A nanobody against a DUF3024 protein from Microcella

A tryptophan on a strand of the target, a DUF3024 domain-containing protein from Microcella, lay within the site studied here. Nearby were a histidine-bearing loop, two more tryptophans and scattered charges. All structures and binding effects were predicted rather than measured, and they could be mistaken.

Target sequence: MPIPPDDLLTIGAWARDRVPPAHRAEWRIECEIESRHVTLVEVRSPSNDPGGAWTRSPLVRLRYTGTTALWSIYWRDDRGAFHRYAPFPPTASIGAVLERLDALDDPLLWG

Starting nanobody sequence: DVQLQASGGGSVQAGGSLRLSCVASQNISRFWVVGWYRQVPGSQRERVALIYLYRPSYAGSVEGRFTISRDNAKNSIYLQMNNLKPEDSAVYYCRAVGKGDYWGQGTQVTVSS

This is the structural model for those sequences.
């Protein structure tokens, strides 16, 4: 089963709202959508080099398991690999997932 | 409904240092953007330093002299200001942005030559 379209819209709106409009040209959270997951990516402009490349840093991954219709959170280690965030059980509600991310209180999730 | 209380301003000679503090009434871990702005009378507020998630960014005029930090355990945002110049004189406001956009009341910094 594919990711529910309404959940994708919810994640996208949530990500856009994390960064104030006045600063989105400098810093934003983007969603990289795949068939079974959404990766939240920090995108930053090169503040000291107008011709320089924008940086993209994957932060966390939200995985949808179609057979159970449940979402899981994956954290990224310092080698770039993603691991299931065990303290948060798989959950049907995308709202509950995003609420957990908004707590910003576990360094494991956000580095 | 979040209240931000800024403090630590004062008068200092050029070359001196000050540390600004901003204490929030609620857990600041819910704010994806926190930071400091400043305003001179008759001008717009200008960005001084922000933390986007956990990564700081600075206005060019203060880079290398100012250091922003956040301490989620103390619900606090700090601005360490070193090598202060008369041009740094302003009212400094803290800001926190998440499910709302909140400003502190400001704290005056005055740098004498």
């Amino acid at each position: 089963m594919p990711i529910p379209p309404d959940d994708l819209l919810t994640i996208g709106a949530w990500a856009r709202d994390r960064v104030p409009p006045a600063h989105r040209a400098e810093w934003r959270i983007e969603c990289e959508i795949e068939s079974r997951h959404v990766t939240l990516v920090e995108v930053r402009s090169p503040s000291n080099d107008p011709g320089g490349a924008w940086t993209r840093s994957p932060l966390v991954r939200l995985r949808y398991t179609g057979t159970t219709a449940l979402w899981s959170i994956y954290w990224r280690d310092d080698r770039g690999a993603f691991h299931r965030y065990a303290p948060f059980p798989p959950t049907a509600s995308i709202g509950a997932v995003l609420e957990r991310l908004d707590a910003l209180d576990d360094p494991l999730l956000w580095g | 409904d979040v209240q931000l209380q800024a403090s630590g301003g004062g008068s200092v000679q050029a070359g001196g240092s000050l540390r600004l503090s901003c204490v929030a009434s609620q857990n600041i871990s819910r704010f994806w953007v926190v930071g400091w702005y400043r305003q001179v009378p008759g001008s717009q507020r200008e960005r001084v330093a922000l933390i986007y998630l956990y990564r700081p960014s600075y206005a060019g005029s203060v880079e290398g002299r100012f250091t922003i930090s956040r301490d989620n355990a103390k619900n606090s945002i700090y601005l360490q200001m070193n090598n202060l110049k008369p041009e740094d004189s302003a009212v400094y406001y803290c800001r926190a942005v998440g499910k709302g956009d909140y400003w502190g009341q400001g704290t005056q910094v005055t740098v004498s030559s």

Numbering ran sequentially along each chain, without an antibody scheme. Every mutation was in the nanobody, and each mutant was made from and compared with the best design so far.

The first mutant combined Tyr52 to Phe in CDR2 with Gly100 to Asp in CDR3. Tyr52 had hydrogen-bonded to the target's His23 and rested against its Trp27, while Gly100 had no steady partner. Computed binding went down, and no reliable pose emerged. Losing the hydroxyl may have mattered, but so may the added charge.

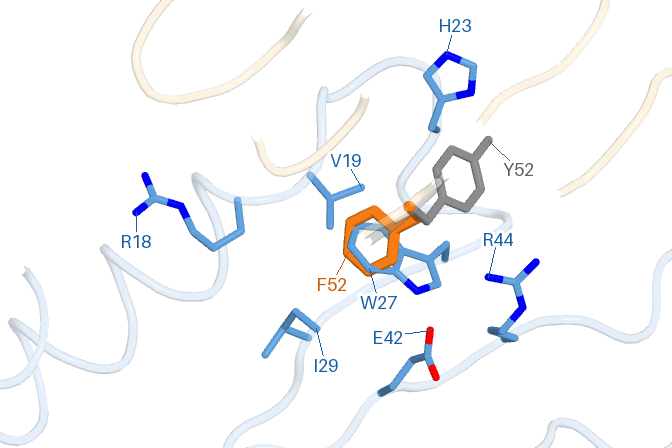
Tyr52 to Phe, overlaid on the earlier pose near His23 and Trp27, with the old side chain gray, the new one orange and target residues blue. These views use one predicted model apiece and draw its polar contacts as dashes; the description keeps to bonds found in a majority of the models.

In CDR1, Arg30 to Asn was paired with Trp32 to Tyr. Arg30 only grazed the target's Asp102 and Ala103, whereas Trp32 lay against Trp14, Arg18, Ile29, Leu104 and Trp110 and hydrogen-bonded to Asp102. The modelled interaction became much weaker, leaving the pose uncertain. A smaller ring plausibly filled that pocket less well, although the mutations were not separated.

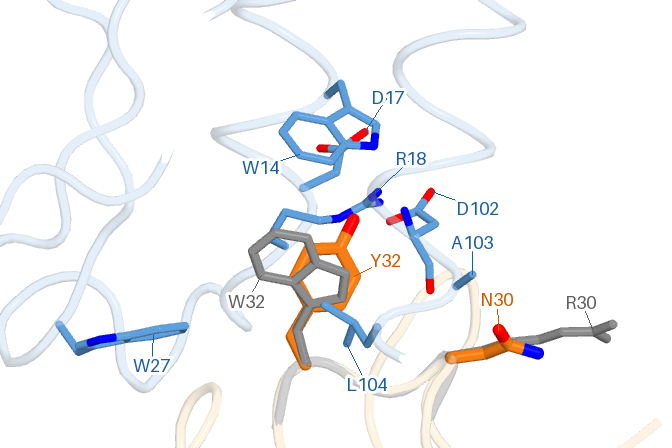
Trp32 to Tyr and Arg30 to Asn, overlaid on the earlier pose near the target's Trp14, Arg18 and Asp102.

Tyr52 to Phe returned alongside Tyr54 to Leu. Tyr52 met the target's His23 and Trp27, and Tyr54 touched its Trp110 and hydrogen-bonded to its Leu104 backbone. This was a poorer predicted binder, with no dependable placement. Both mutations removed a hydroxyl, so lost hydrogen bonds were one possible cause.

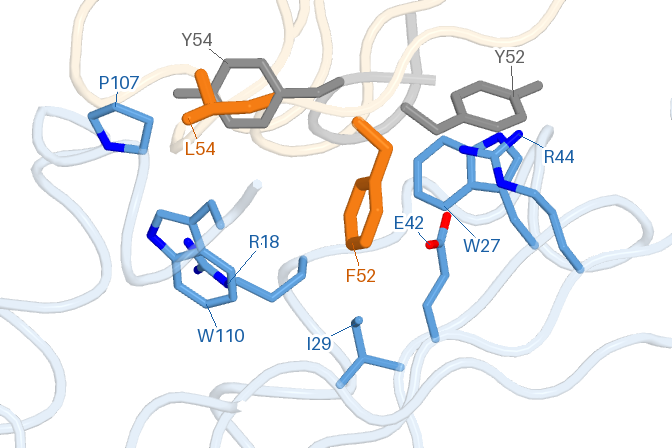
Tyr52 to Phe and Tyr54 to Leu, with the target's Trp27, Pro107 and Trp110.

Val33 to Ser and Tyr52 to Lys replaced two neighbours of the target's Trp27, which also touched its Pro20 and His23, respectively. Computed binding fell, and the complex could not be modelled with confidence. Polar replacements may have covered the tryptophan poorly.

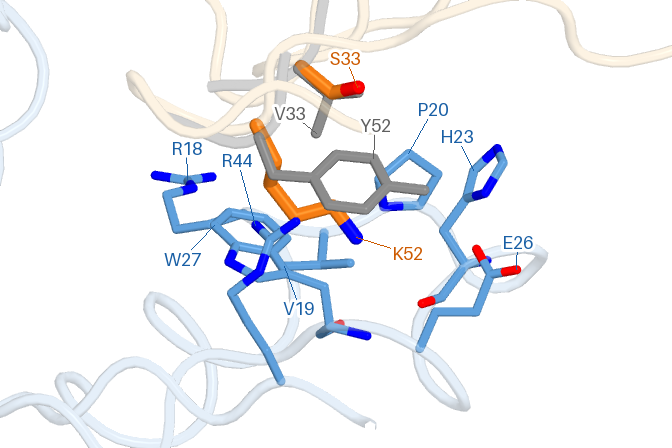
Tyr52 to Lys and Val33 to Ser, overlaid on the earlier pose near the target's Pro20, His23 and Trp27.

Tyr52 to Met, on its own, exchanged the ring beside the target's His23 and Trp27 for a flexible, nonpolar chain. The modelled interaction weakened, without a trustworthy pose. Methionine could not replace the hydrogen bond to His23, which perhaps explained the loss.

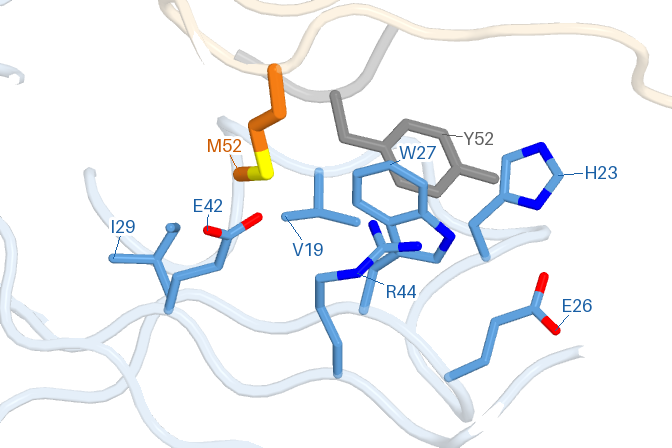
Tyr52 to Met, with the target's His23, Glu26 and Trp27.

Another mutant joined Tyr52 to Met, at the same His23 and Trp27 contact, with Val97 to Glu in CDR3, where valine had touched the target's Pro20. Computed binding went up sharply, and both mutations were carried forward. Met52 nestled against His23 and Trp27, while Glu97 retained the Pro20 contact and hydrogen-bonded to His23. The nanobody's Tyr37 and Leu50 let go of that histidine, and its Ser29 gained a backbone hydrogen bond with the target's Leu104. Since Met52 alone had lowered predicted binding, Glu97 made the difference in this setting, probably by giving His23 a new partner.

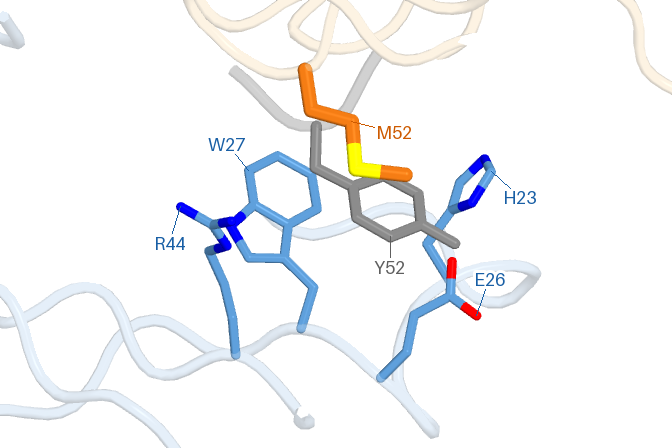
Tyr52 to Met, with the target's His23, Trp27 and Arg44.

Arg30 to Tyr came with Phe31 to Ser. Arg30 now formed a salt bridge with the target's Glu99, hydrogen-bonded to its backbone and touched Asp102 and Ala103, while Phe31 merely brushed Leu104. The mutant was a far poorer predicted binder and lacked a convincing pose. Removing a positive charge from an acidic patch was a likely reason, though Phe31 might also have supported the loop.

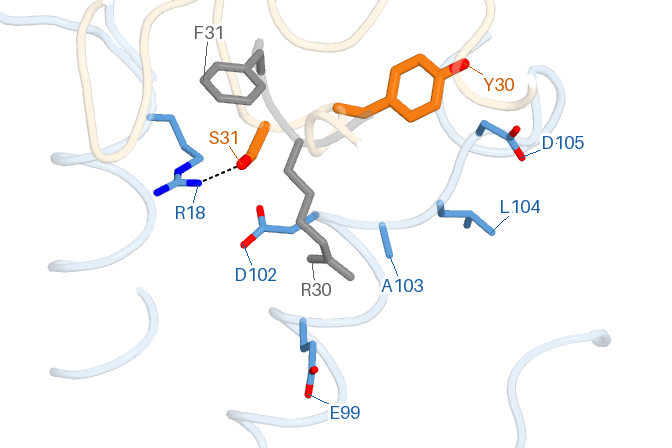
Arg30 to Tyr and Phe31 to Ser, with the target's Glu99, Asp102 and Leu104.

Glu97 to Leu altered the residue that lay against the target's Pro20 and hydrogen-bonded to His23. Computed binding dropped steeply, and the pose became unreliable. Leucine offered similar bulk but no acceptor, suggesting that the carboxylate was what counted.

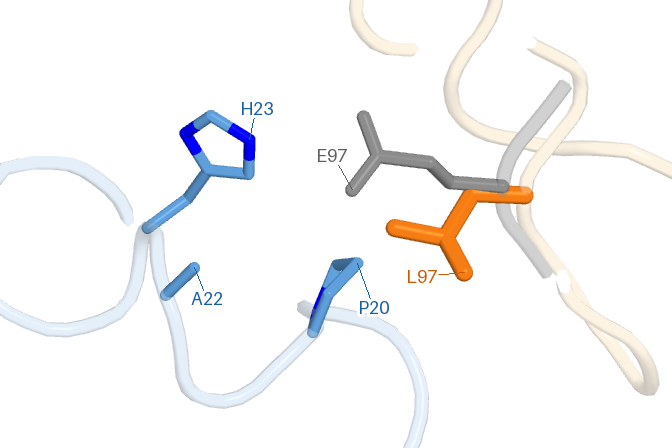
Glu97 to Leu, with the target's Pro20, Ala22 and His23.

Trp32 to Tyr was then combined with Arg55 to Lys. Trp32 filled the target's pocket between Trp14 and Trp110, and Arg55 made a salt bridge with its Glu42 while lying against Arg44. The modelled interaction was far weaker. Tyr32 touched Arg18, Trp27, Leu104 and Trp110 and hydrogen-bonded to Asp102, but missed Trp14 and Ile29. Lys55 lost the salt bridge yet stayed near the like charge of Arg44. Either change could have been costly.

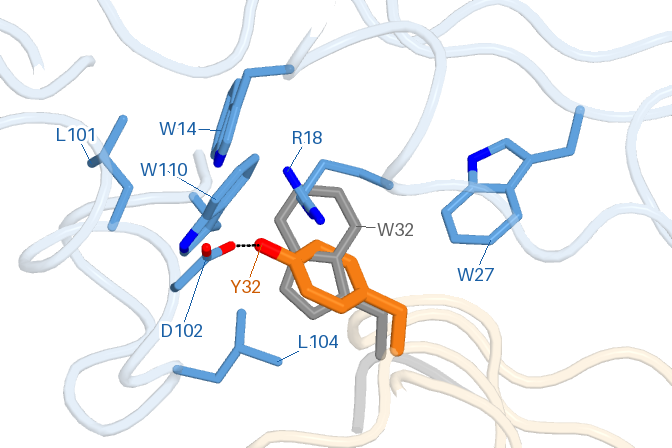
Trp32 to Tyr, with the target's Trp14, Arg18, Asp102 and Trp110.

Tyr54 to Arg replaced a residue that hydrogen-bonded to the target's backbone at Leu104, Asp105 and Asp106 and lay against Leu104, Pro107 and Trp110. Computed binding was about unchanged, and tyrosine stayed. Arg54 bonded to the backbone of Asp106 and Leu109, while the ring's packing and the nanobody's Arg55 salt bridge disappeared. The new hydrogen bonds may have offset those losses.

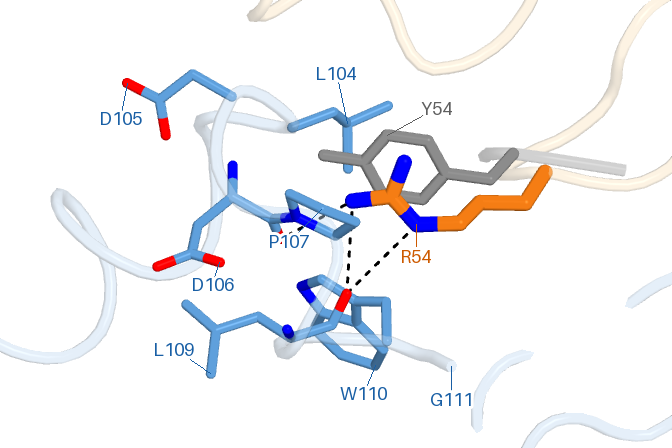
Tyr54 to Arg, with the target's Asp106, Leu109 and Trp110.

Ser57 to Glu changed a CDR2 residue with no steady target contact. The result was a better predicted binder and became the best design so far. Glu57 formed a salt bridge with the target's Arg44, and may also have eased the repulsion between that arginine and the nanobody's Arg55.

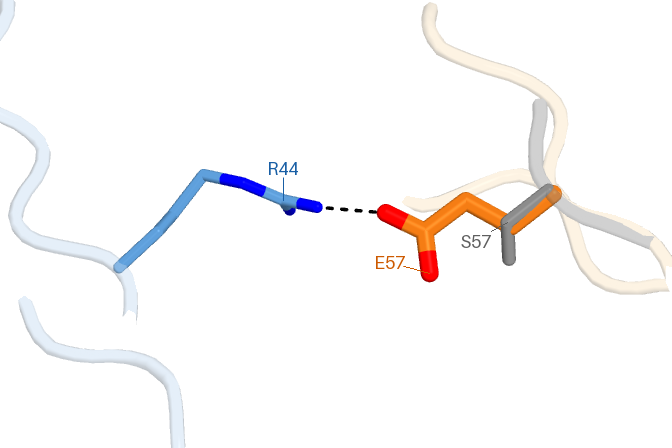
Ser57 to Glu, with the target's Arg44.

Tyr54 to His and Glu57 to Gly together altered the contact along the target's Leu104 to Pro107 loop and the partner of its Arg44. The modelled interaction got weaker. His54 touched Trp110 and Gly111 but made no backbone hydrogen bonds, and Gly57 reached nothing steadily. Both losses could have contributed.

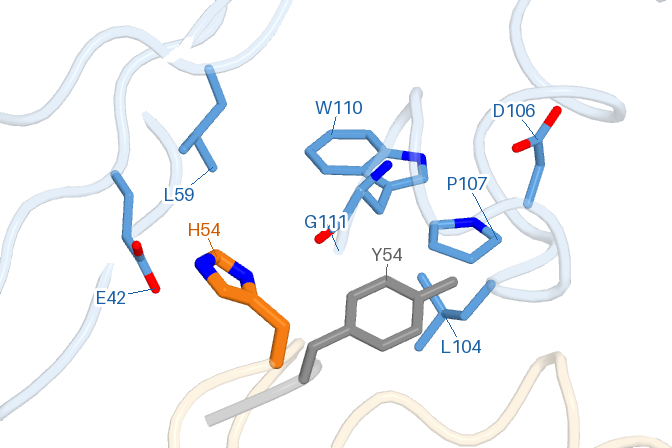
Tyr54 to His, with the target's Leu104, Trp110 and Gly111.

Ser29 to Ile was paired with Lys99 to Glu in the nanobody's CDR3. Ser29 shared a backbone hydrogen bond with the target's Leu104, and Lys99 had no steady contact. Computed binding held about level, and neither mutation was kept. Ile29 preserved the bond and added contact with the target's Ala103, while the new glutamate found no partner. A bond between backbones presumably tolerated this change of side chain.

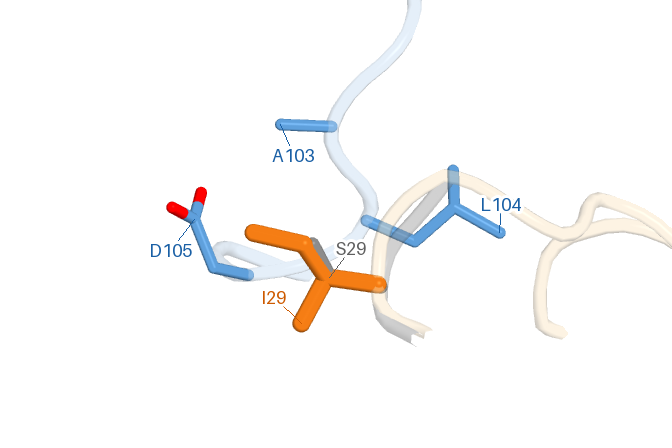
Ser29 to Ile, with the target's Ala103, Leu104 and Asp105.

Val33 to Leu lengthened a side chain seated against the target's Pro20, His23 and Trp27. It gave a poorer predicted binder. Leu33 lost Pro20, the nanobody's Met52 lost His23, and its Arg30 lost Ala103 and the bond to the target's Glu99 backbone. The extra length probably disturbed a close fit.

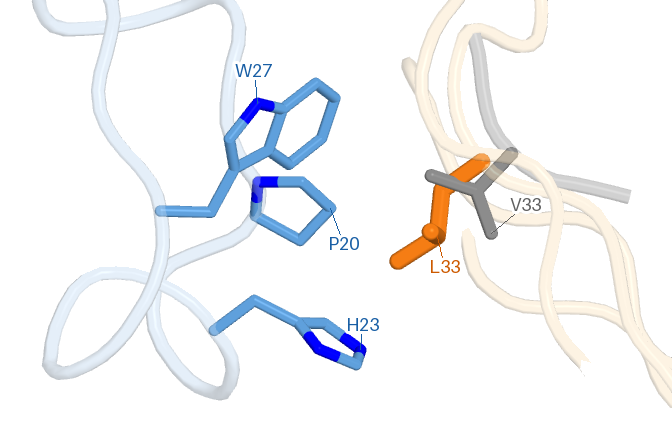
Val33 to Leu, with the target's Pro20, His23 and Trp27.

Ser29 to Phe placed a ring on the residue bonded to the target's Leu104 backbone. Computed binding went down by a wide margin. The pose shifted, with Phe29 meeting Arg18 and Asp102 and losing the backbone bond, and the nanobody's Trp32 leaving the target's Trp14. The ring appeared too large for the original arrangement.

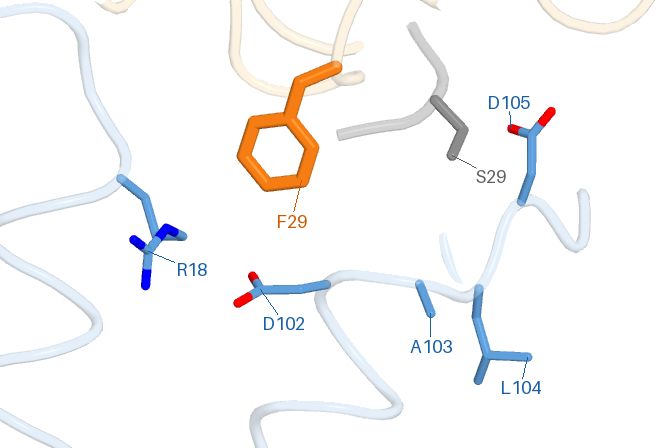
Ser29 to Phe, with the target's Arg18, Asp102 and Leu104.

Leu53 to Phe enlarged a CDR2 residue touching the target's Trp27 and Trp110. The modelled interaction weakened greatly. Phe53 reached Glu42, Leu59 and Leu104 as well, but the nanobody's Tyr54 lost its hydrogen bonds to the Leu104 and Asp105 backbone. The added bulk seemingly displaced its neighbour, costing more than the extra contacts supplied.

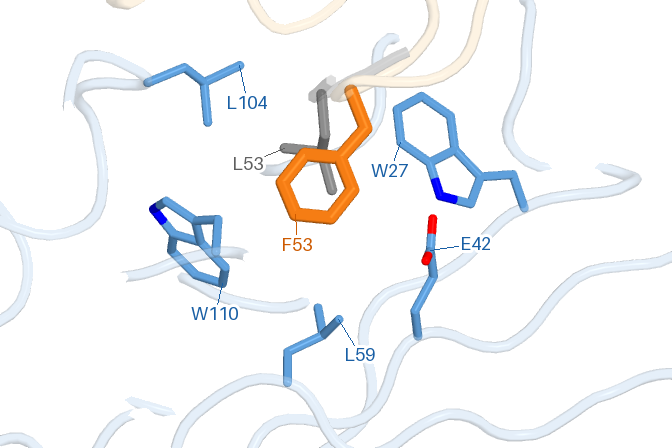
Leu53 to Phe, with the target's Trp27, Leu59 and Trp110.

Ser29 to Val revisited the backbone partner of the target's Leu104. The mutant was neither a clearly better nor a clearly poorer predicted binder, so serine remained. Val29 kept the bond and touched Ala103, Leu104 and Asp105. As with isoleucine, modest bulk seemed to fit without adding much.

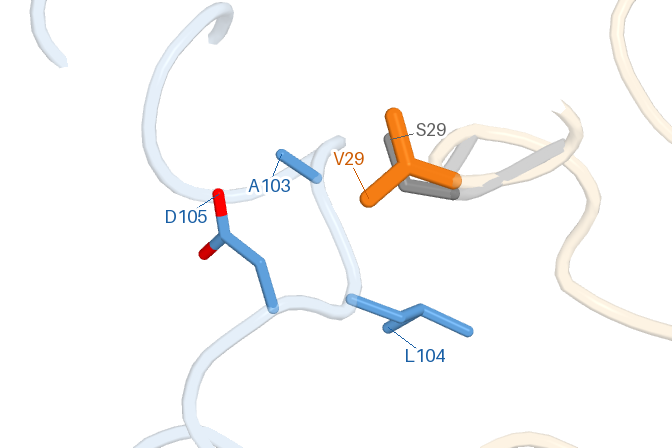
Ser29 to Val, with the target's Ala103, Leu104 and Asp105.

The best design overall carried Tyr52 to Met, Ser57 to Glu and Val97 to Glu. It was a far better predicted binder than the starting nanobody, with a confidently modelled interface.

Final nanobody sequence: DVQLQASGGGSVQAGGSLRLSCVASQNISRFWVVGWYRQVPGSQRERVALIMLYRPEYAGSVEGRFTISRDNAKNSIYLQMNNLKPEDSAVYYCRAEGKGDYWGQGTQVTVSS

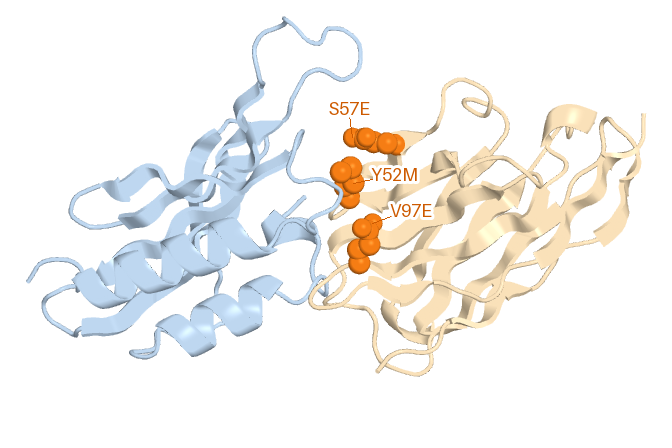
The final complex, with the target pale blue, the nanobody pale orange and the side chains that differ from the start as orange spheres.

The predictions favored a closely fitted nonpolar core around the target's Trp27 and Trp110, made from the nanobody's Trp32, Val33, Met52 and Leu53, with methionine succeeding only alongside Glu97. Around it they favored matched polar partners: Glu97 for the target's His23, Glu57 for its Arg44, and arginines at nanobody positions 30, 47 and 55 for its Glu99, Glu26 and Glu42, although those arginines were never changed singly. The backbone of the target's Leu104 loop suited a long hydrogen-bond donor at position 54, tyrosine or arginine, and a small or branched residue at 29. The predictions argued against a ring at 29 or 53, extra length at 33 and a nonpolar residue at 97, and, less certainly, against a smaller ring at 32.